Minibinder designs against a bacterial OmpA-like domain-containing protein

Target sequence: MDLASLRIQFAFDDYSLSTKAKENLEKLATWMSKNPNEKIQIEGHTCDIGTSEYNLALGERRANSAKKYLEGLGISPARISTISYGEERPAVPNTDENNRSKNRRDEFVKIK

Starting binder sequence: GKKEKLEKAVKKVVKTKEFKELVKEEFGEDITDEAADRVAKKMVSSRKQVAEWFPEMSEKEQEELLKKALKYFVLQNKDSIKEELKKQ

In silico complex, binder last:
Amino acid sequence: MDLASLRIQFAFDDYSLSTKAKENLEKLATWMSKNPNEKIQIEGHTCDIGTSEYNLALGERRANSAKKYLEGLGISPARISTISYGEERPAVPNTDENNRSKNRRDEFVKIK
Amino acid sequence: GKKEKLEKAVKKVVKTKEFKELVKEEFGEDITDEAADRVAKKMVSSRKQVAEWFPEMSEKEQEELLKKALKYFVLQNKDSIKEELKKQ
């Protein structure tokens, strides 16, 4: 399973889960249920609008929204850690709104 | 408290037509309300941390989450569900 394909997107200044985000989290939960020893880290990311401090907190809220959803689907919290990178690790340059929307995201990474 | 609120919500969902049809499809048996209540208790006990934030969701979001969560619970815990069905 390529976890990168399951990244989820967020609207501007928002940490609520869209329908598409919930679909991706359900696929992730299915994979984690079939692979019970796997643990993940959820990385929260923002675009560059706002202060670094604000965006660090927003990224954490985005990661936590995904974690709560996975917990609701039955995944143990011990298998899910979160980290926020705020605006510091853009997937693409923040040159326009199209690109900024791609940076407003959670990424999922396998961990030990 | 919060765990009782989650349990009440799960007990409501396990008595829906949707859940009873899922159990019939997966196990070939009709589930009684008493067995459904026992399934609900098992699900809640495995999700104690969910009780802390579940009340923050709207009623519609709560129902949607629990319907999906029960589907995953049934599919991932078939032996446990079979034992509850045998008790009925």
């Amino acid at each position: 399973m390529d976890l990168a394909s399951l990244r989820i997107q967020f609207a501007f200044d928002d940490y609520s889960l869209s329908t598409k985000a919930k679909e991706n989290l359900e696929k992730l939960a299915t994979w984690m249920s079939k692979n019970p020893n796997e643990k993940i880290q959820i990385e929260g990311h923002t675009c560059d609008i706002g202060t670094s401090e604000y965006n660090l907190a927003l990224g954490e809220r985005r990661a936590n929204s995904a974690k709560k959803y996975l917990e609701g689907l039955g995944i143990s919290p011990a298998r899910i850690s979160t980290i926020s990178y705020g605006e510091e690790r853009p997937a693409v340059p923040n040159t326009d709104e199209n690109n900024r929307s791609k940076n407003r995201r959670d990424e999922f990474v396998k961990i030990k | 408290g919060k765990k009782e609120k989650l349990e009440k919500a799960v007990k409501k969902v396990v008595k829906t037509k949707e859940f009873k049809e899922l159990v019939k499809e997966e196990f070939g048996e009709d589930i009684t309300d008493e067995a459904a209540d026992r399934v609900a208790k098992k699900m809640v006990s495995s999700r104690k941390q969910v009780a802390e934030w579940f009340p923050e969701m709207s009623e519609k979001e709560q129902e949607e989450l629990l319907k999906k969560a029960l589907k995953y619970f049934v599919l991932q815990n078939k032996d446990s569900i079979k034992e509850e069905l045998k008790k009925q």

All structures and binding effects described here are computed predictions, not experimental measurements.

Design 1. V50R and Q76T were made together in the starting binder, the initial baseline. V50, in helix 3, lay against target E71, while Q76, in helix 4, only grazed target S33. The design ranked far worse. It could not be placed reliably on the target, and the effects of the two substitutions could not be separated.

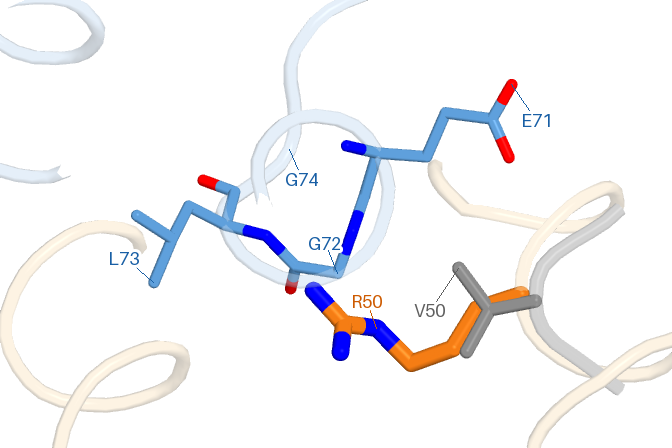
V50R overlaid on the earlier design's pose near target E71, G72, L73 and G74, with the old side chain gray, the new one orange and target residues blue. Only one of the repeated predictions is pictured each time, with dashes for its possible hydrogen bonds; the description keeps to bonds found in a majority of the models.

Design 2. Y72L replaced a helix 4 tyrosine that hydrogen-bonded to target T30 and the E26 backbone and rested against T30 and L73. Predicted binding was improved, making this the baseline. Leucine gave up the hydrogen bonds and nestled against target A29, T30 and L73, a largely nonpolar patch that probably suited a compact aliphatic side chain. Elsewhere, binder E61 gained a salt bridge to target K22.

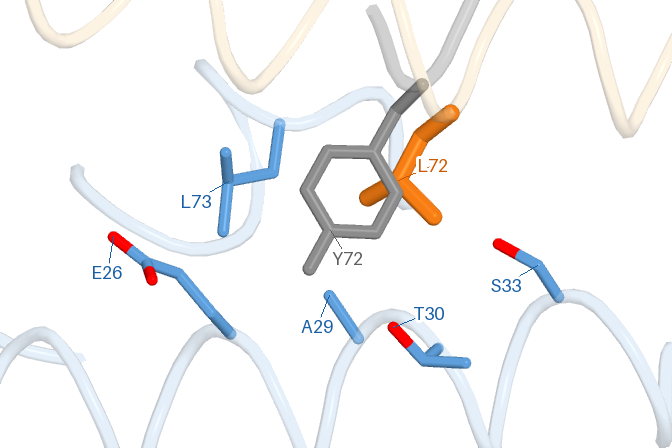
Y72L beside target E26, A29, T30 and L73.

Design 3. W53Y changed a helix 3 tryptophan that covered target K68 and G72. This ranked worse. Tyrosine reached only K68, suggesting that the broader indole ring was better able to cover the flat surface at the glycine.

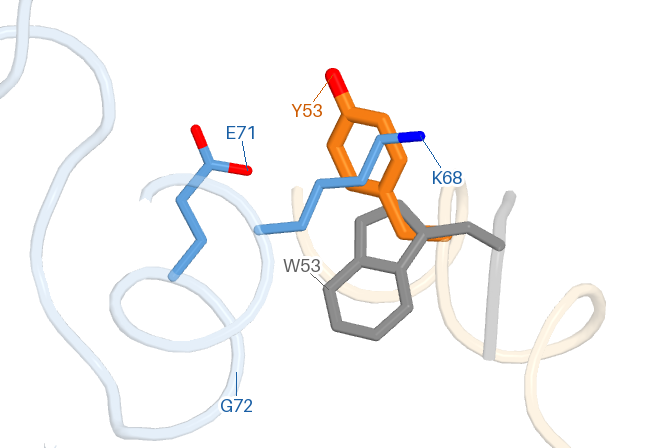
W53Y with target K68, E71 and G72.

Design 4. L65E and L72Q were combined in helix 4, where L65 touched target Y69, G72 and L73, and L72 touched A29, T30 and L73. The pair was predicted to impair binding severely. No dependable binding pose emerged. Burying polar groups against this hydrophobic surface was probably costly, though neither substitution was tested alone.

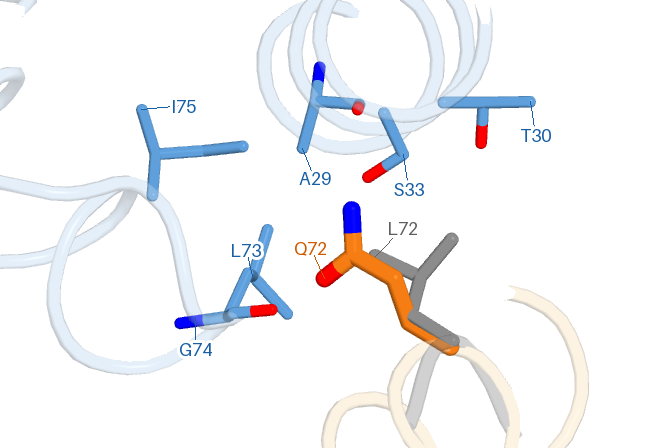
L72Q superimposed on the earlier design's pose near target A29, T30 and L73.

Design 5. F54Y added a hydroxyl to a helix 3 residue with no persistent target contact. Predicted binding was reduced. Tyrosine also stayed clear of the target, so the contacts did not explain the result.

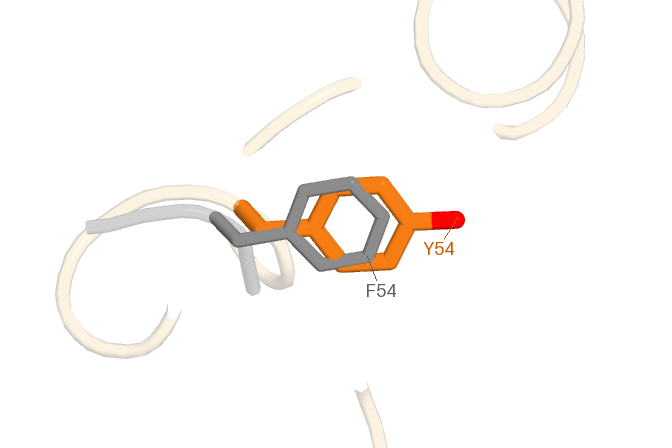
F54Y, with no target residue close enough to draw.

Design 6. E61I replaced the helix 4 glutamate that formed a salt bridge with target K22. The substitution was expected to reduce affinity sharply. The binder's placement became uncertain. Isoleucine could not pair with the lysine, and its β-branched, nonpolar side chain may have fitted this position poorly.

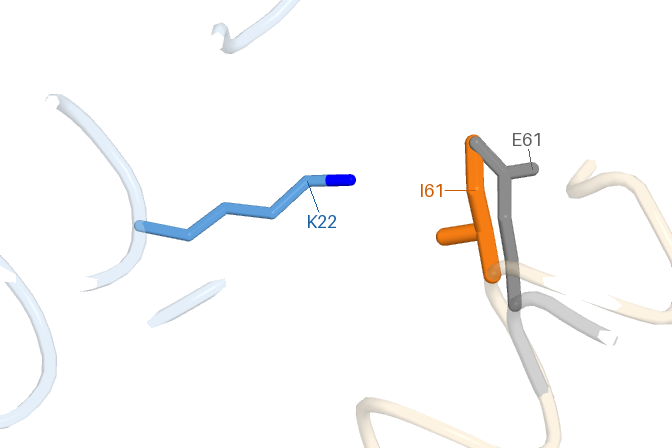
E61I near target K22.

Design 7. E61N put a neutral polar residue in place of the same glutamate, the partner of target K22. It ranked far worse than the baseline. Asparagine scarcely reached K22, which paired with binder E64 instead. Both replacements pointed to a preference for glutamate at 61, perhaps for its charge or its tendency to form helix.

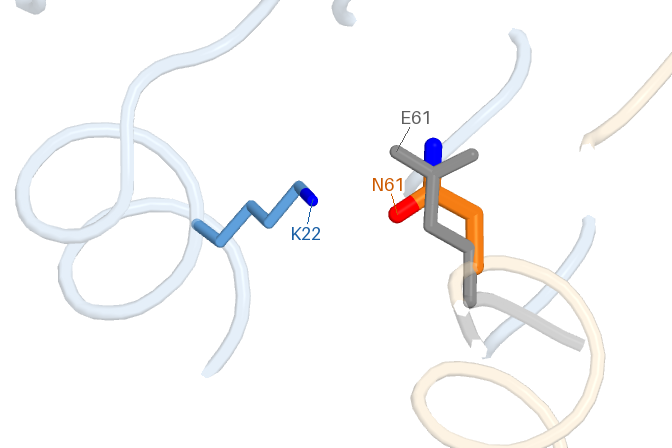
E61N near target K22.

Design 8. V50M lengthened the helix 3 side chain lying against target E71 and G72. Predicted binding was greatly reduced. Methionine touched G72 and made a backbone hydrogen bond with E71, and binder W53 also engaged E71. However, binder L72 lost target A29 and T30, and E64 displaced E61 as the partner of target K22. The longer side chain may have shifted the binder and loosened helix 4.

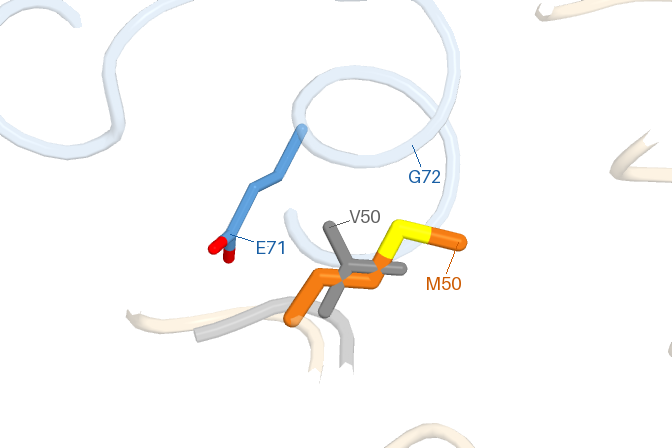
V50M with target E71 and G72.

Design 9. L65F introduced an aromatic ring in helix 4, where leucine contacted target Y69, G72 and L73. The design ranked better and became the baseline. Phenylalanine kept the same partners and probably filled the space over the glycine more fully. Binder R47 gained contact with target G74, and binder L75 with S33 and K34, although Q49, V50 and A69 of the binder lost some contact.

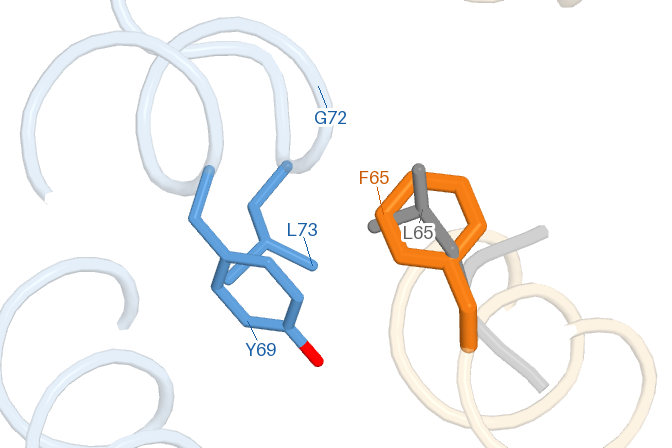
F65 and the leucine it replaced in L65F, with target Y69, G72 and L73.

Design 10. V50R was made alone, replacing a valine that now touched only target G72. It was predicted to impair binding heavily. The model found no convincing arrangement for the complex. As with methionine, a long side chain apparently had too little room, and the possibility of pairing with target E71 did not make up for it.

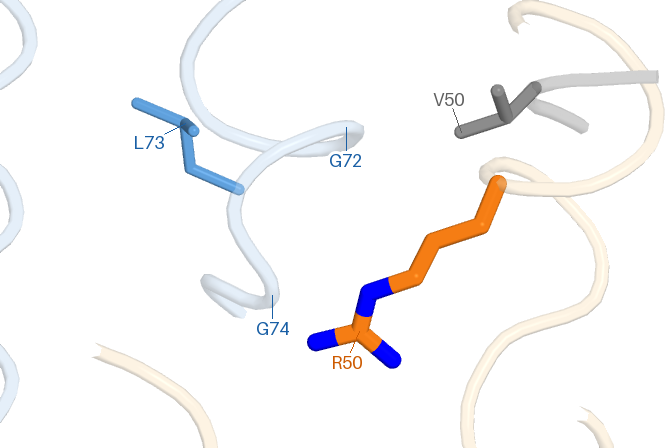
V50R near target G72, L73 and G74.

Design 11. K3L in helix 1 was paired with P55M in helix 3, neither position having a lasting target contact. The pair was expected to enhance affinity, and both were carried forward. The new residues also stayed off the target, so any benefit was presumably indirect, perhaps through the binder's fold, and could not be assigned to either. Binder R47 shifted its side-chain contact from target G74 to G72, and V50 regained target E71. The salt bridge from binder E61 to target K22 disappeared, suggesting that it was not the whole explanation for designs 6 and 7.

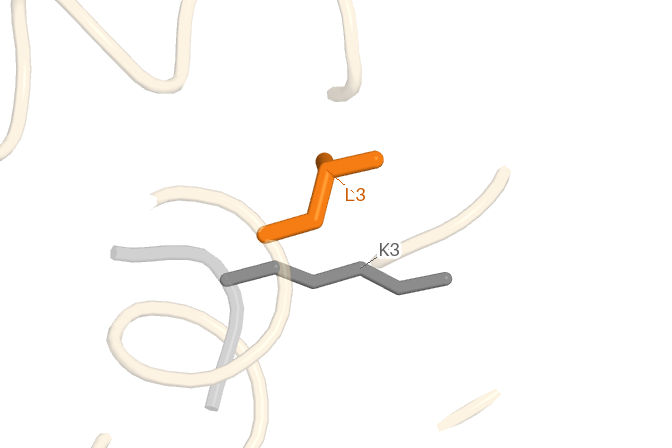
K3L, with no target residue near enough to show.

Design 12. Q49Y and K68R were made together. Q49, in helix 3, only brushed target K68, E71 and P77, while binder K68, in helix 4, lay against target E26 and formed a salt bridge with it. Predicted binding was improved, and this became the baseline. Y49 hydrogen-bonded to the target E71 backbone and leaned on P77. R68 kept the salt bridge and spread across target K22, E23, E26 and Y69, while binder K71 also paired with E26. Either the tyrosine ring or the broad guanidinium group could have supplied the gain.

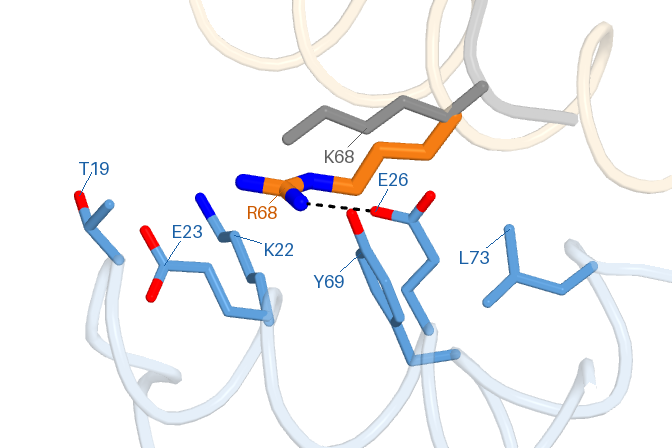
K68R with target K22, E23, E26 and Y69.

Design 13. R68K reverted the arginine that spanned target K22, E23, E26 and Y69, leaving binder Y49 in place. The reversion ranked worse. Lysine held only E26, salt bridge included, and the binder also lost the Y49 hydrogen bond and the K71 salt bridge. Arginine therefore appeared to contribute through its reach and shape as well as its charge.

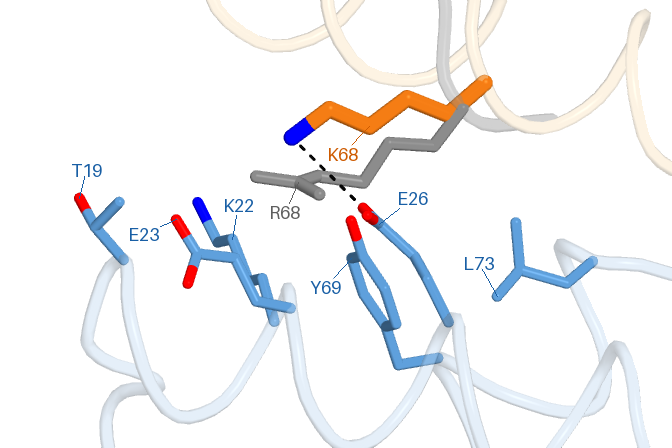
R68K with target K22, E23, E26 and Y69.

Design 14. L72I exchanged the helix 4 leucine touching target A29 and L73 for its isomer. This was expected to reduce affinity. Isoleucine kept L73 but met E26 instead of A29. Branching closer to the backbone probably gave a poorer fit, despite similar hydrophobicity.

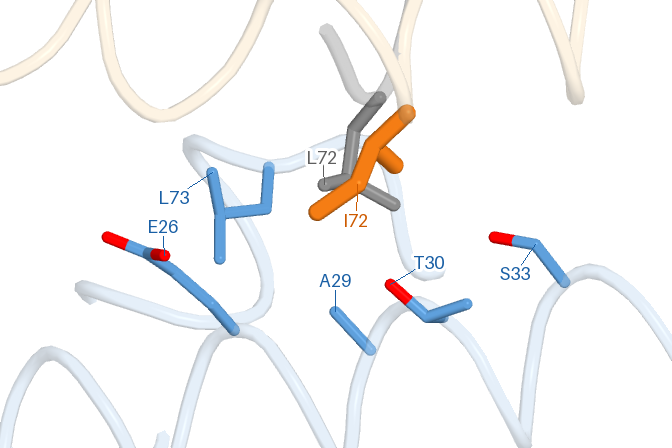
L72I beside target E26, A29 and L73.

Design 15. S46N and Y49H were combined in helix 3. S46 had no stable target contact, whereas Y49 bonded to the target E71 backbone and touched P77. Predicted binding was reduced. N46 remained off the target, and H49 contacted E71 and P77 without the hydrogen bond. Binder R68 lost target Y69, and binder K71 its salt bridge to E26. The shorter ring was a plausible cause, but S46N could not be excluded.

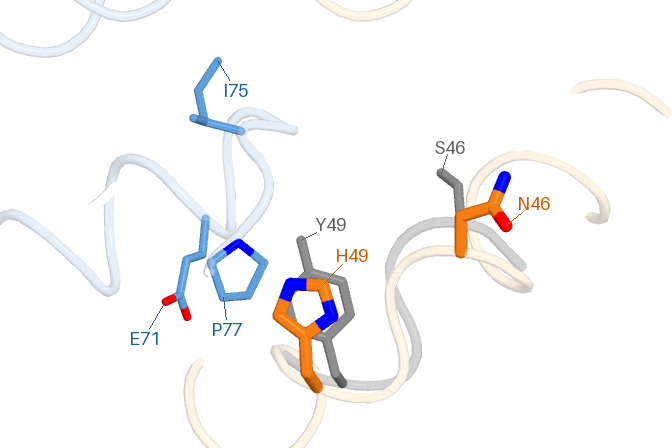
Y49H and S46N with target E71, I75 and P77.

Design 16. R47V shortened a helix 3 arginine that hydrogen-bonded to the target G72 backbone and lay against G74. The design ranked far worse. Its position on the target was unresolved. Valine lacked both the reach and the side-chain donors that probably anchored arginine at the end of this target helix.

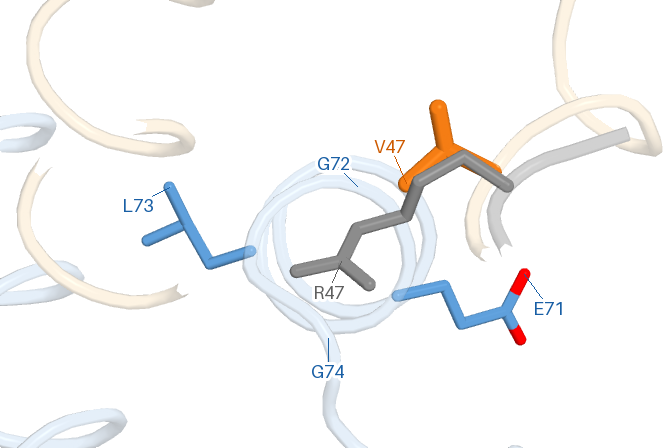
R47V placed on the earlier design's pose near target E71, G72, L73 and G74.

Design 12 was the best overall. It carried K3L, Q49Y, P55M, L65F, K68R and Y72L, ranked far better than the starting binder, and had a confidently predicted interface.

Final binder sequence: GKLEKLEKAVKKVVKTKEFKELVKEEFGEDITDEAADRVAKKMVSSRKYVAEWFMEMSEKEQEEFLKRALKLFVLQNKDSIKEELKKQ

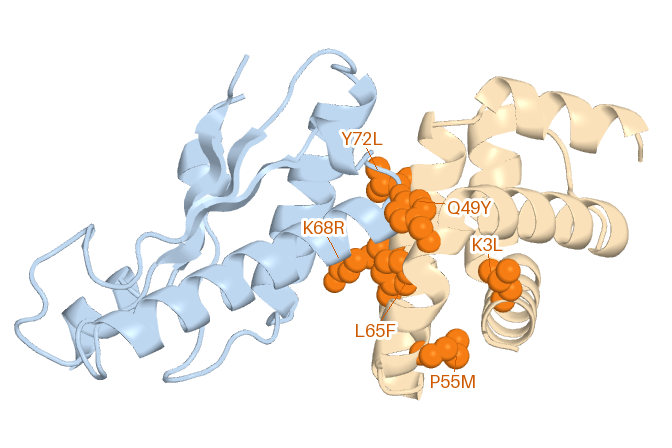
The final complex, with the target pale blue, the binder pale orange and side chains that differ from the start as orange spheres.

Against this target, the predictions favored well-fitted hydrophobic side chains over the surface formed by its A29, Y69, G72 and L73. On the binder, that meant phenylalanine at 65, leucine at 72, a small valine at 50 and tryptophan at 53, which finally rested on target K68 and Y69. Binder L75 extended the contact to target T30, S33 and K34.

Around this center, the models favored polar groups with enough reach: binder R47 to the target G72 backbone and R68 to target E26, with Y49 at the E71 backbone less firmly established. Binder K71 also paired with target E26, E64 paired with K22, and Q76 hydrogen-bonded to S33 and the L73 backbone, though none of these was changed alone. Glutamate at binder 61 and phenylalanine at 54 were preferred to the alternatives tried, despite lying outside the final interface. The predictions argued against long side chains at 50, polar residues at 65 and 72 together, tyrosine or isoleucine at 72, and smaller replacements for R47, W53 or R68.